Side-chain replacements in an antibody Fv designed against a Rhizophagus ankyrin repeat protein

The starting design was an antibody Fv modelled on an ankyrin repeat protein from Rhizophagus, possibly a single domain of it, which it met through its light chain (LC) and the CDR-H3 loop of its heavy chain (HC). All structures and effects were computed, by comparing predicted complexes, and none was measured.

Target sequence: MSSLTKYVRKGDLSSLRNYLTTIPIEEARKIINTPDIHGDTLIHFAARSHKKNILSFLIEDMGGNAMAVNIHGNFTL

Starting design: VH: EVQLVESGGGLVQPGGSLRLSCAASGFTISDYAMHWVRQAPGKGLEWVASINVSEGSTYYADSVKGRFTISADTSKNTAYLQMNSLRAEDTAVYYCARELYDGGGYFTGAFDYWGQGTLVTVSS VL: DIQMTQSPSSLSASVGDRVTITCRASQDTISLKAWYQQKPGKAPKLLIYSARFLQSGVPSRFSGSRSGTDFTLTISSLQPEDFATYYCQQHDLYTRISTFGQGTKVEIK

Co-folded model of the target and the binder:
């Protein structure tokens, strides 16, 4: 489980933003949208953890894929 | 080279019907969502309808719901807009647009390629 | 229905000016934001998607930002080819409905 997933679950938007905005934008979007072995992206974790500020950041500011479906068939929204 | 070519516009009486076509080349429409956006003369842009071609899901603006039907024929790589019960306020240039999918199909809601538009005039 | 209010409706500016156009959504929903440029007789051209991502081939003088329900397009140093009408757009992720602002005409002073 990545340190980014930990930031999401803890609601640590500051650490997440710092990491994702200091790398090239296209790399950050790839990290946000790449599913883990269960088909879960950072967006799935934000949605399940009810972290609306992080969910908004990942989708509205960073171009995260809100329509991703994980192995359990759940949409991120 | 990505191209979208609309056709089927013309003059039609109120209450009439018209079918617009959007022929796509340079990409496979089943990998994308396709949209129709219209612009009345001298006015701004108004989104009309969309289809997620592989899924078949369709969505409509309230102003056209129940009168317009968006569809696609993947064998012809073409999207369509069937317009029924046309009204004067439907007079516009109709654009076909492709939704930008980024990073292996990541949804953006934005339109990266547009056709040239086809004019629909609804007048007595 | 989400309303998109663009301001200003028009502006006059000189080459080299910094131009800012603001769009406000009537509701604070999770939505994707874009900006388009349109010249007379032409189809719109995508400038910015997902609030701040620059579309390929668009000059770096264009930038976008979001703060809550407000999102802005900035042109850092206006060029002769930038005189056009600009539209904001939002795409509501829940309803899948898109809405455009009414447009901002940028004219030569």
């Amino acid at each position: 489980m990545s340190s980014l997933t930990k930031y999401v679950r803890k609601g640590d938007l500051s650490s997440l933003r710092n990491y994702l905005t200091t790398i090239p934008i296209e790399e950050a979007r790839k990290i946000i949208n790449t599913p883990d072995i269960h088909g879960d992206t950072l967006i799935h974790f934000a949605a399940r953890s009810h972290k609306k500020n992080i969910l908004s950041f990942l989708i509205e500011d960073m171009g995260g894929n809100a329509m991703a479906v994980n192995i359990h068939g759940n949409f991120t929204l | 080279e990505v191209q979208l070519v609309e056709s089927g516009g013309g003059l039609v009486q109120p209450g009439g019907s018209l079918r617009l076509s959007c022929a796509a080349s340079g990409f496979t429409i089943s990998d994308y969502a396709m949209h129709w956006v219209r612009q009345a003369p001298g006015k701004g842009l108004e989104w009309v309808a969309s289809i997620n071609v592989s899924e078949g899901s369709t969505y409509y603006a309230d102003s056209v719901k129940g009168r317009f039907t968006i569809s696609a024929d993947t064998s012809k790589n073409t999207a369509y807009l069937q317009m029924n019960s046309l009204r004067a306020e439907d007079t516009a240039v109709y654009y076909c647009a492709r939704e930008l999918y980024d990073g292996g199909g990541y949804f953006t809601g934005a339109f990266d390629y547009w056709g040239q538009g086809t004019l629909v005039t609804v007048s007595s | 229905d989400i309303q998109m209010t663009q301001s200003p409706s028009s502006l006059s500016a000189s080459v080299g000016d910094r131009v800012t156009i603001t769009c406000r959504a009537s509701q604070d929903t999770i939505s994707l934001k874009a900006w388009y440029q349109q010249k007379p007789g032409k189809a719109p051209k995508l400038l910015i998607y997902s609030a701040r991502f620059l579309q390929s081939g668009v000059p770096s003088r264009f930038s976008g930002s979001r703060s809550g329900t407000d999102f802005t397009l900035t042109i850092s140093s206006l060029q002769p080819e930038d005189f056009a009408t600009y539209y904001c757009q939002q795409h509501d992720l829940y309803t899948r409905i898109s809405t455009f602002g009414q447009g901002t005409k940028v004219e030569i002073k």

Numbering runs sequentially along each chain, not by an antibody scheme. The LC surrounded target E60, with a salt bridge from LC K33 and a backbone hydrogen bond from LC S31, while framework residue LC R66 paired with target E60 and D61. LC I30 lay against target L55, I59 and E60, and LC F53 against target I25, R29 and M62. In CDR-H3, HC D102 formed a salt bridge with target R29, and HC Y106 and F107 reached target N65 and M67, respectively. Each variant was made from, and compared with, the best design so far, termed the incumbent.

With LC Y49R/F53R, the binder likely ranked below the incumbent. No reliable pose was obtained. LC F53 had rested on target I25, R29 and M62, and framework residue LC Y49 had grazed target R29. Placing positive charges beside that arginine, while removing aromatic surface, was a plausible cause.

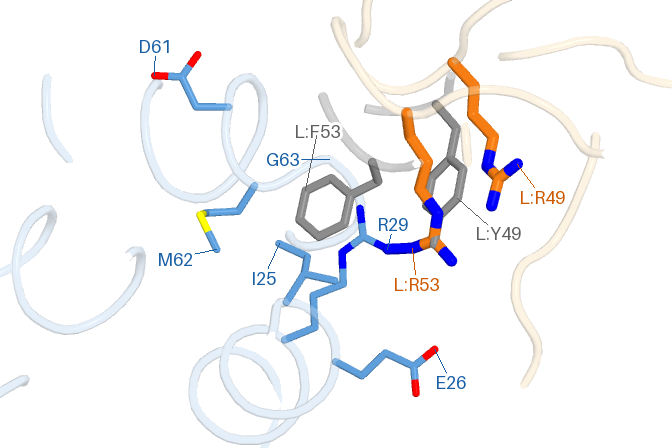
LC Y49R/F53R near target I25, R29 and M62, with old side chains in gray, new ones in orange and target residues in blue. Dashes in these pictures mark polar contacts in a single prediction; the description keeps to bonds found in a majority of the models.

Introducing LC S31Y/F53E decreased the predicted affinity, and the pose was again uncertain. Glutamate could in principle pair with target R29, but would poorly replace a ring against target I25 and M62. Tyrosine also added bulk where the CDR-L1 backbone had bonded to target E60.

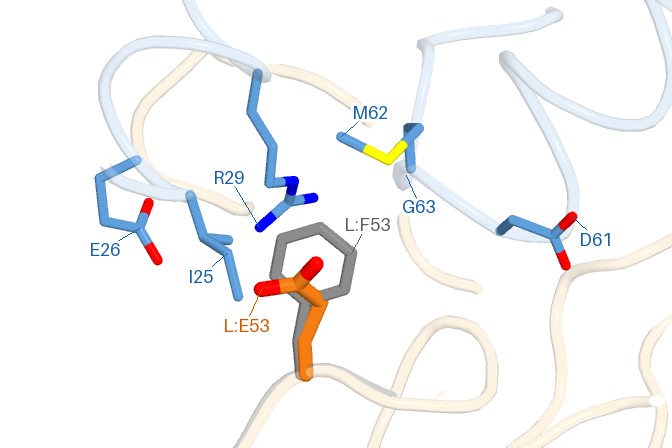
LC F53E, laid onto the earlier design's pose, near target I25, R29 and M62.

Following HC Y106N with LC S31Y/A51R, the modelled complex showed impaired binding and had no dependable pose. Asparagine offered less surface than the tyrosine that had covered target N33 and N65, and both LC replacements put large side chains near target E60, where they may not have fitted.

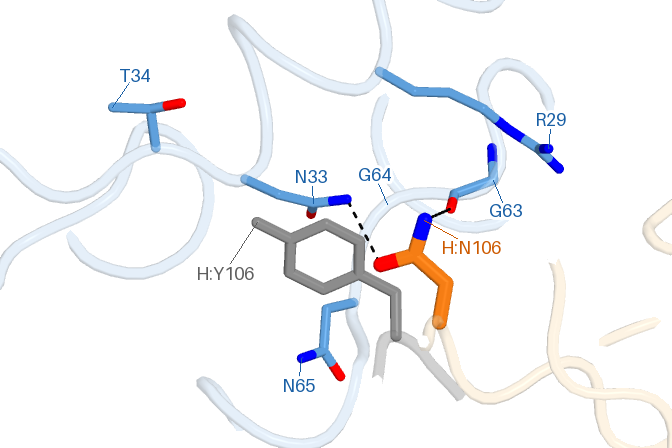
HC Y106N near target R29, N33 and N65.

For the variant carrying HC G103K/F107W and LC D28T, predicted affinity increased, and it became the incumbent. None of the new residues held a steady contact, and the packing of HC residue 107 on target M67 lapsed. The HC G105 backbone gained a hydrogen bond to target N65, HC Y106 exchanged target N33 for G63, and LC I30 and R52 lost contacts with target E60 and D61, respectively. CDR-H3 may have settled differently, but no single replacement could be credited.

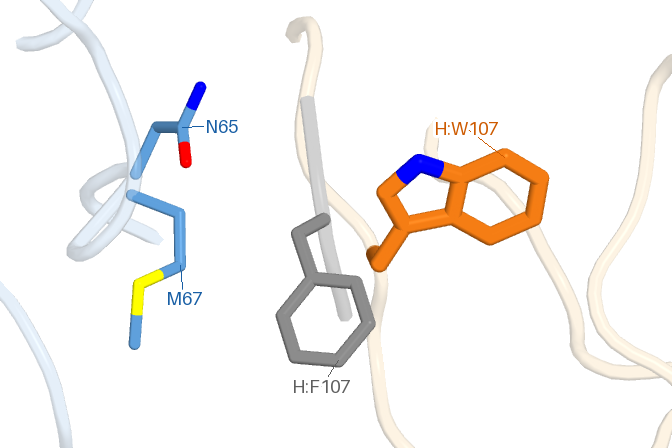
HC F107W near target N65 and M67.

With HC G105Y and LC T29K/F53Q, the binder likely ranked far below the incumbent, and its placement could not be established. Tyrosine may have constrained the glycine backbone that bonded to target N65, and glutamine removed the LC F53 ring from its largely nonpolar site. LC T29 had only brushed target E60.

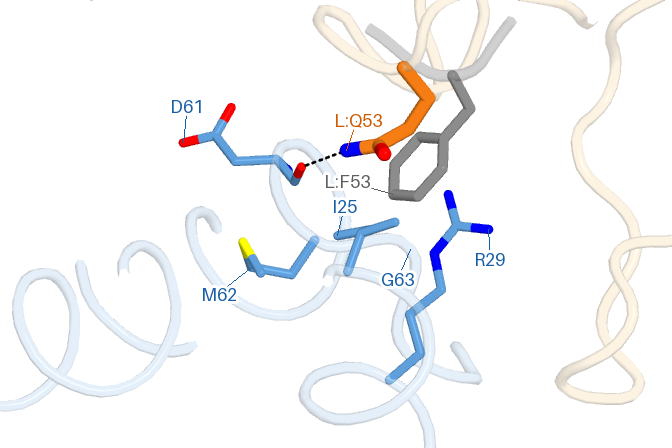
LC F53Q near target I25, R29, M62 and G63.

Introducing HC Y106I with LC S50N/A51T increased the computed affinity, and these replacements were carried forward. LC T51 hydrogen-bonded to the backbone of target E60, which alanine had only grazed, while LC N50 remained peripheral. HC I106 kept the contact with target N65 but not G63, and HC W107 now bonded to target N65 through its backbone and lay on target M67. LC I30 gained target S56 as LC L32 eased off target I59. The added hydrogen bonds offered a reasonable explanation.

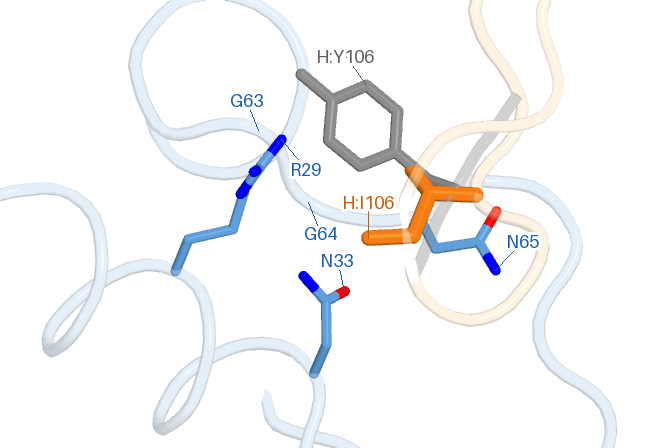
HC Y106I near target N33, G63 and N65.

Following HC I106E with LC N50G/F53Y, the complex showed severely impaired binding in the prediction, with no trustworthy pose. Glutamate brought a charge to where isoleucine had lain on target N65, and glycine removed a side chain near target E60 and G63. Tyrosine preserved the ring at LC 53, though its hydroxyl may have been hard to bury.

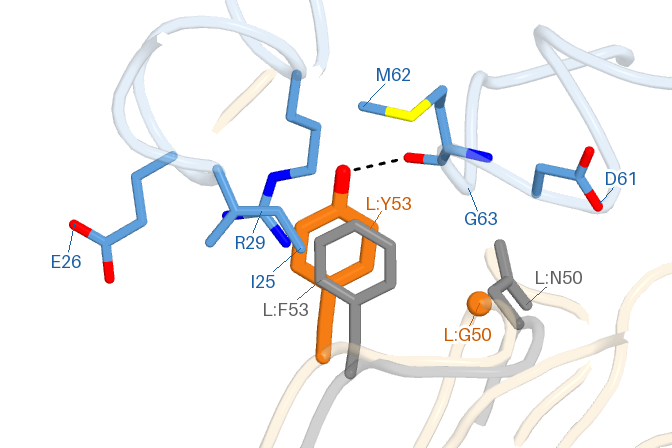
LC N50G/F53Y near target I25, R29, M62 and G63.

The LC H91L/Y94H variant's predicted affinity increased, making it the incumbent. Neither new CDR-L3 residue touched the target steadily, and a faint contact between LC Y94 and target L77 disappeared. The contacts did not explain the gain.

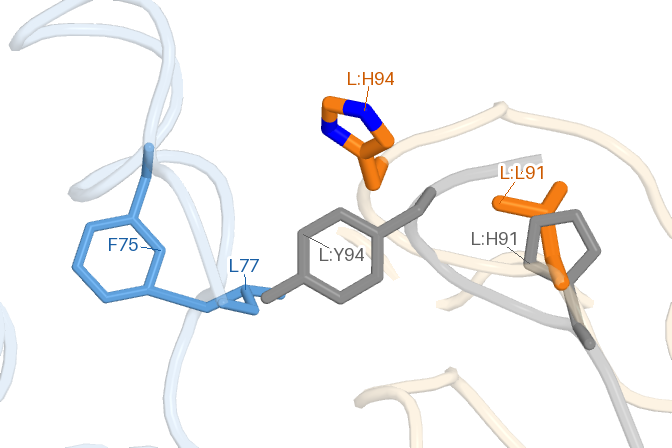
LC H91L/Y94H with target F75 and L77.

With LC T29S/I30T, the binder likely ranked below the incumbent. LC I30 had spanned target L55, S56, I59, E60 and L77, whereas threonine reached only I59 and E60 of these. LC S29 remained marginal. LC R66 lost its hydrogen bond to target S56 and its salt bridge to target E60, although LC Y49 and F53 gained contacts with target R29 and E26, respectively. A smaller, more polar residue at LC 30 probably covered this hydrophobic patch less well.

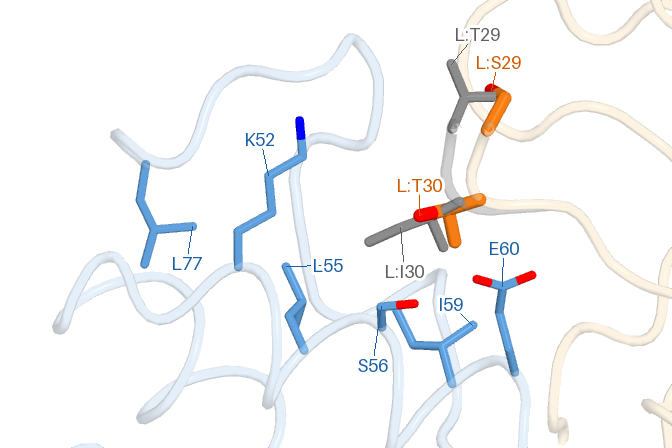
LC T29S/I30T near target L55, S56, I59, E60 and L77.

Introducing HC E55G/Y101R with LC T28N sharply decreased the predicted affinity. None of these positions had been in steady contact, and the new LC N28 merely brushed target K52. HC W107 lost its packing on target A66, hinting at an indirect effect on CDR-H3.

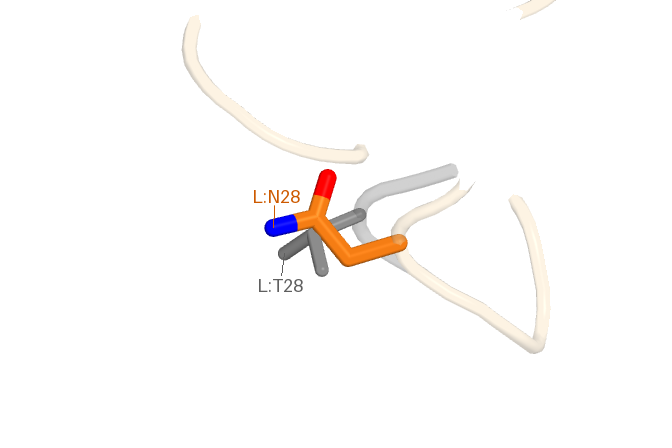
LC T28N, with no target residue close enough to be drawn.

Following HC Y101R and LC T28N alone, the modelled complex showed impaired binding. Neither residue engaged the target, but HC W107 lost both its backbone bond to target N65 and its contact with target A66. The milder decline suggested that HC E55G had added to the preceding loss, for reasons the contacts did not reveal.

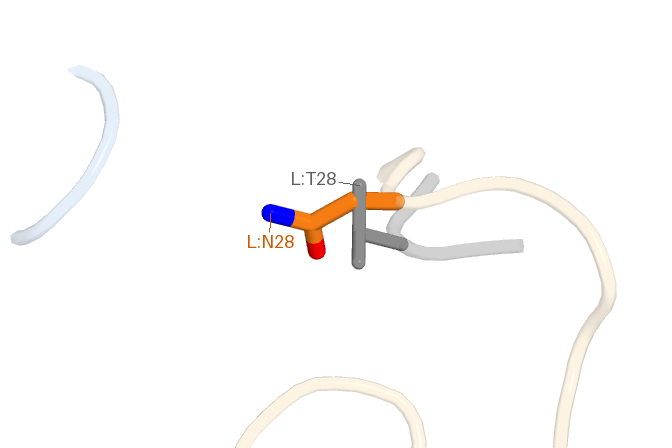
LC T28N, again with no target residue within drawing range.

For the HC D102A plus LC T28N variant, predicted affinity fell steeply. Alanine could not maintain the salt bridge to target R29, and HC W107 again lost its hold on target N65 and A66. The missing charge pair was a likely contributor, although LC T28N, which made no steady contact here, was shared with the preceding two variants and could not be excluded.

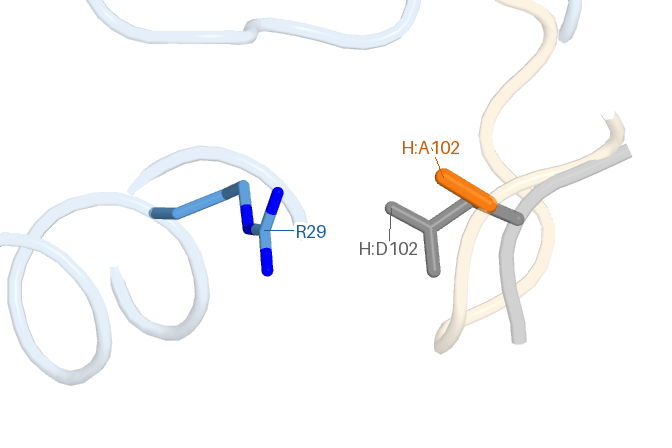
HC D102A near target R29.

With LC I30M/L32Q/R96V, the binder likely ranked far below the incumbent, and no pose was well supported. Flexible methionine replaced the branched isoleucine on the target L55/I59 patch, polar glutamine entered beside target I59, and valine could not reproduce the hydrogen bond from LC R96 to target N70. Any of these might have been responsible.

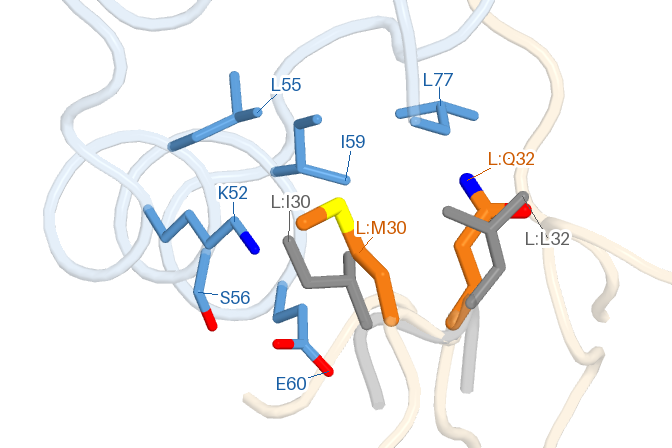
LC I30M/L32Q near target L55, I59 and E60.

Introducing HC I106L/W107L with LC R96N greatly decreased the computed affinity and left the pose unresolved. Leucine kept both HC positions hydrophobic, but changed the branching next to target N65 and offered less surface than tryptophan to target A66 and M67. Asparagine may have been too short to reach target N70.

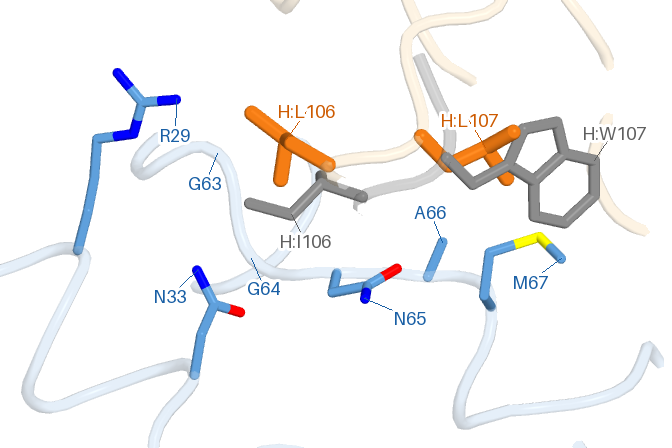
HC I106L/W107L near target N65, A66 and M67.

Following HC D31S with LC S98W, the modelled complex showed improved binding, and this variant became the incumbent. Neither position contacted the target steadily, before or after. LC L93 gained packing on target F75, so the tryptophan may have influenced CDR-L3 indirectly, although it was not tested alone.

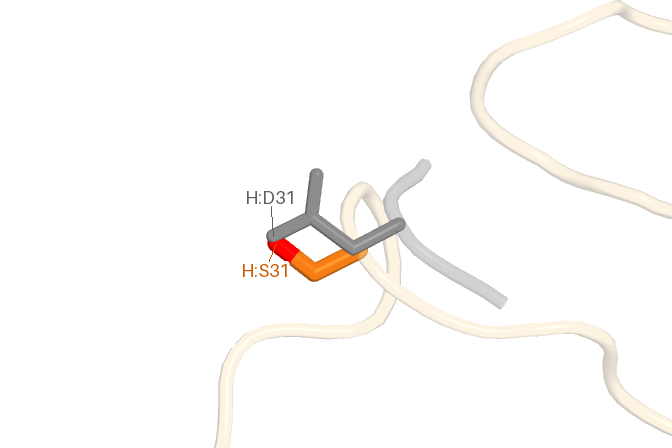
HC D31S, with no target residue near enough to be shown.

In the HC G105A plus LC R52K variant, predicted affinity decreased markedly. HC A105 retained the backbone bond to target N65, and LC K52 stayed on target I25 while adding a hydrogen bond to the backbone of target D61. LC R96 lost its bond to target N70, but the contacts otherwise gave little account of so large a decline.

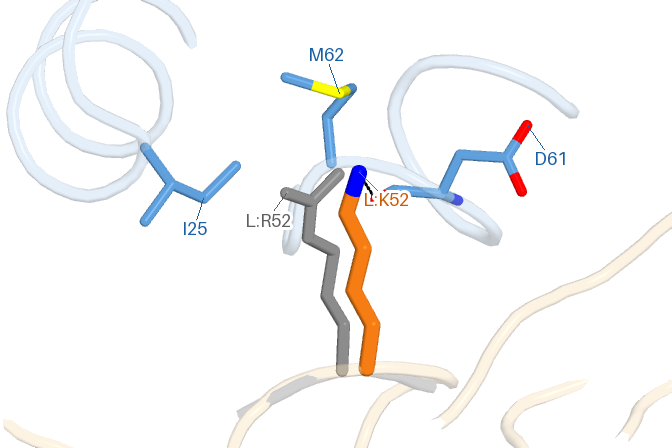
LC R52K near target I25, D61 and M62.

With LC N50H/R52H, the binder likely ranked far below the incumbent. LC H50 settled on target G63, and LC H52 left target I25 to lie against target D61 and bond to its backbone. Meanwhile, HC G105 lost its bond to target N65. The new CDR-L2 contacts may have come at the expense of the CDR-H3 fit.

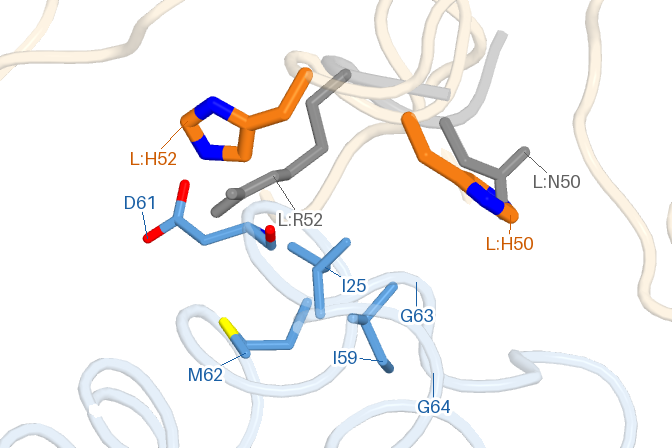
LC N50H/R52H near target I25, D61 and G63.

Introducing HC I106R with LC K33R substantially decreased the predicted affinity. LC R33 preserved the salt bridge to target E60. HC R106 stayed on target N65 but exchanged target R29 for N33, possibly through charge repulsion. The backbone bonds from HC G105 and W107 to target N65 were lost, along with packing on target A66, which suggested a displaced CDR-H3.

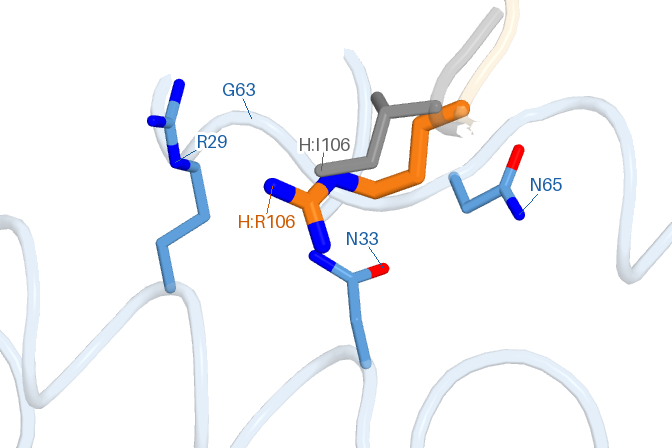
HC I106R near target R29, N33 and N65.

The best design overall carried HC D31S/G103K/Y106I/F107W and LC D28T/S50N/A51T/H91L/Y94H/S98W. It was predicted to bind far better than the starting design, with a confidently modelled interface.

Final design: VH: EVQLVESGGGLVQPGGSLRLSCAASGFTISSYAMHWVRQAPGKGLEWVASINVSEGSTYYADSVKGRFTISADTSKNTAYLQMNSLRAEDTAVYYCARELYDKGGIWTGAFDYWGQGTLVTVSS VL: DIQMTQSPSSLSASVGDRVTITCRASQTTISLKAWYQQKPGKAPKLLIYNTRFLQSGVPSRFSGSRSGTDFTLTISSLQPEDFATYYCQQLDLHTRIWTFGQGTKVEIK

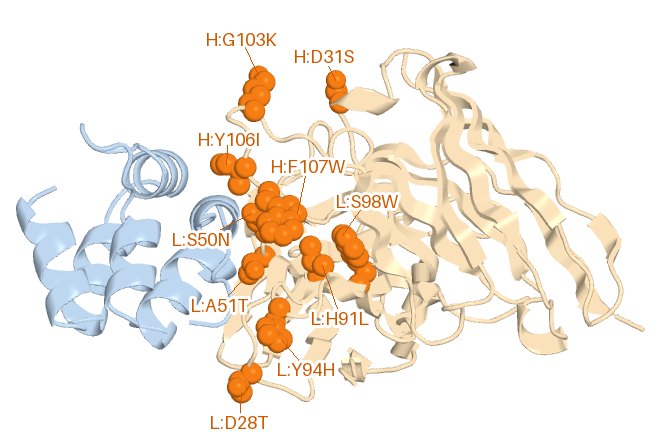
The final complex, with the target in pale blue, the binder in pale orange and side chains that differ from the start as orange spheres.

Because replacements were made in groups, preferences at single positions remained inferences. The predictions favored a binder that met target E60 and D61 with basic side chains, at LC K33 and R66, and added hydrogen bonds to target E60 from the LC S31 backbone and a small polar residue at LC T51. They favored isoleucine at LC 30 over target L55 and I59, phenylalanine at LC 53 over target I25 and M62, and arginine at LC 52 beside target I25. In CDR-H3, they favored an acid at HC 102 opposite target R29 and a G105, I106, W107 segment that bonded to target N65 through its backbone and covered target A66 and M67. LC L93 on target F75 and LC R96, bonded to target N70, completed the site. The changes to avoid were those that accompanied predicted losses: charged or more polar residues at LC 53 or HC 106, a smaller polar residue at LC 30, tyrosine at LC 31, shorter side chains at LC 96, removal of the HC 102 charge, and replacements that loosened CDR-H3 from target N65.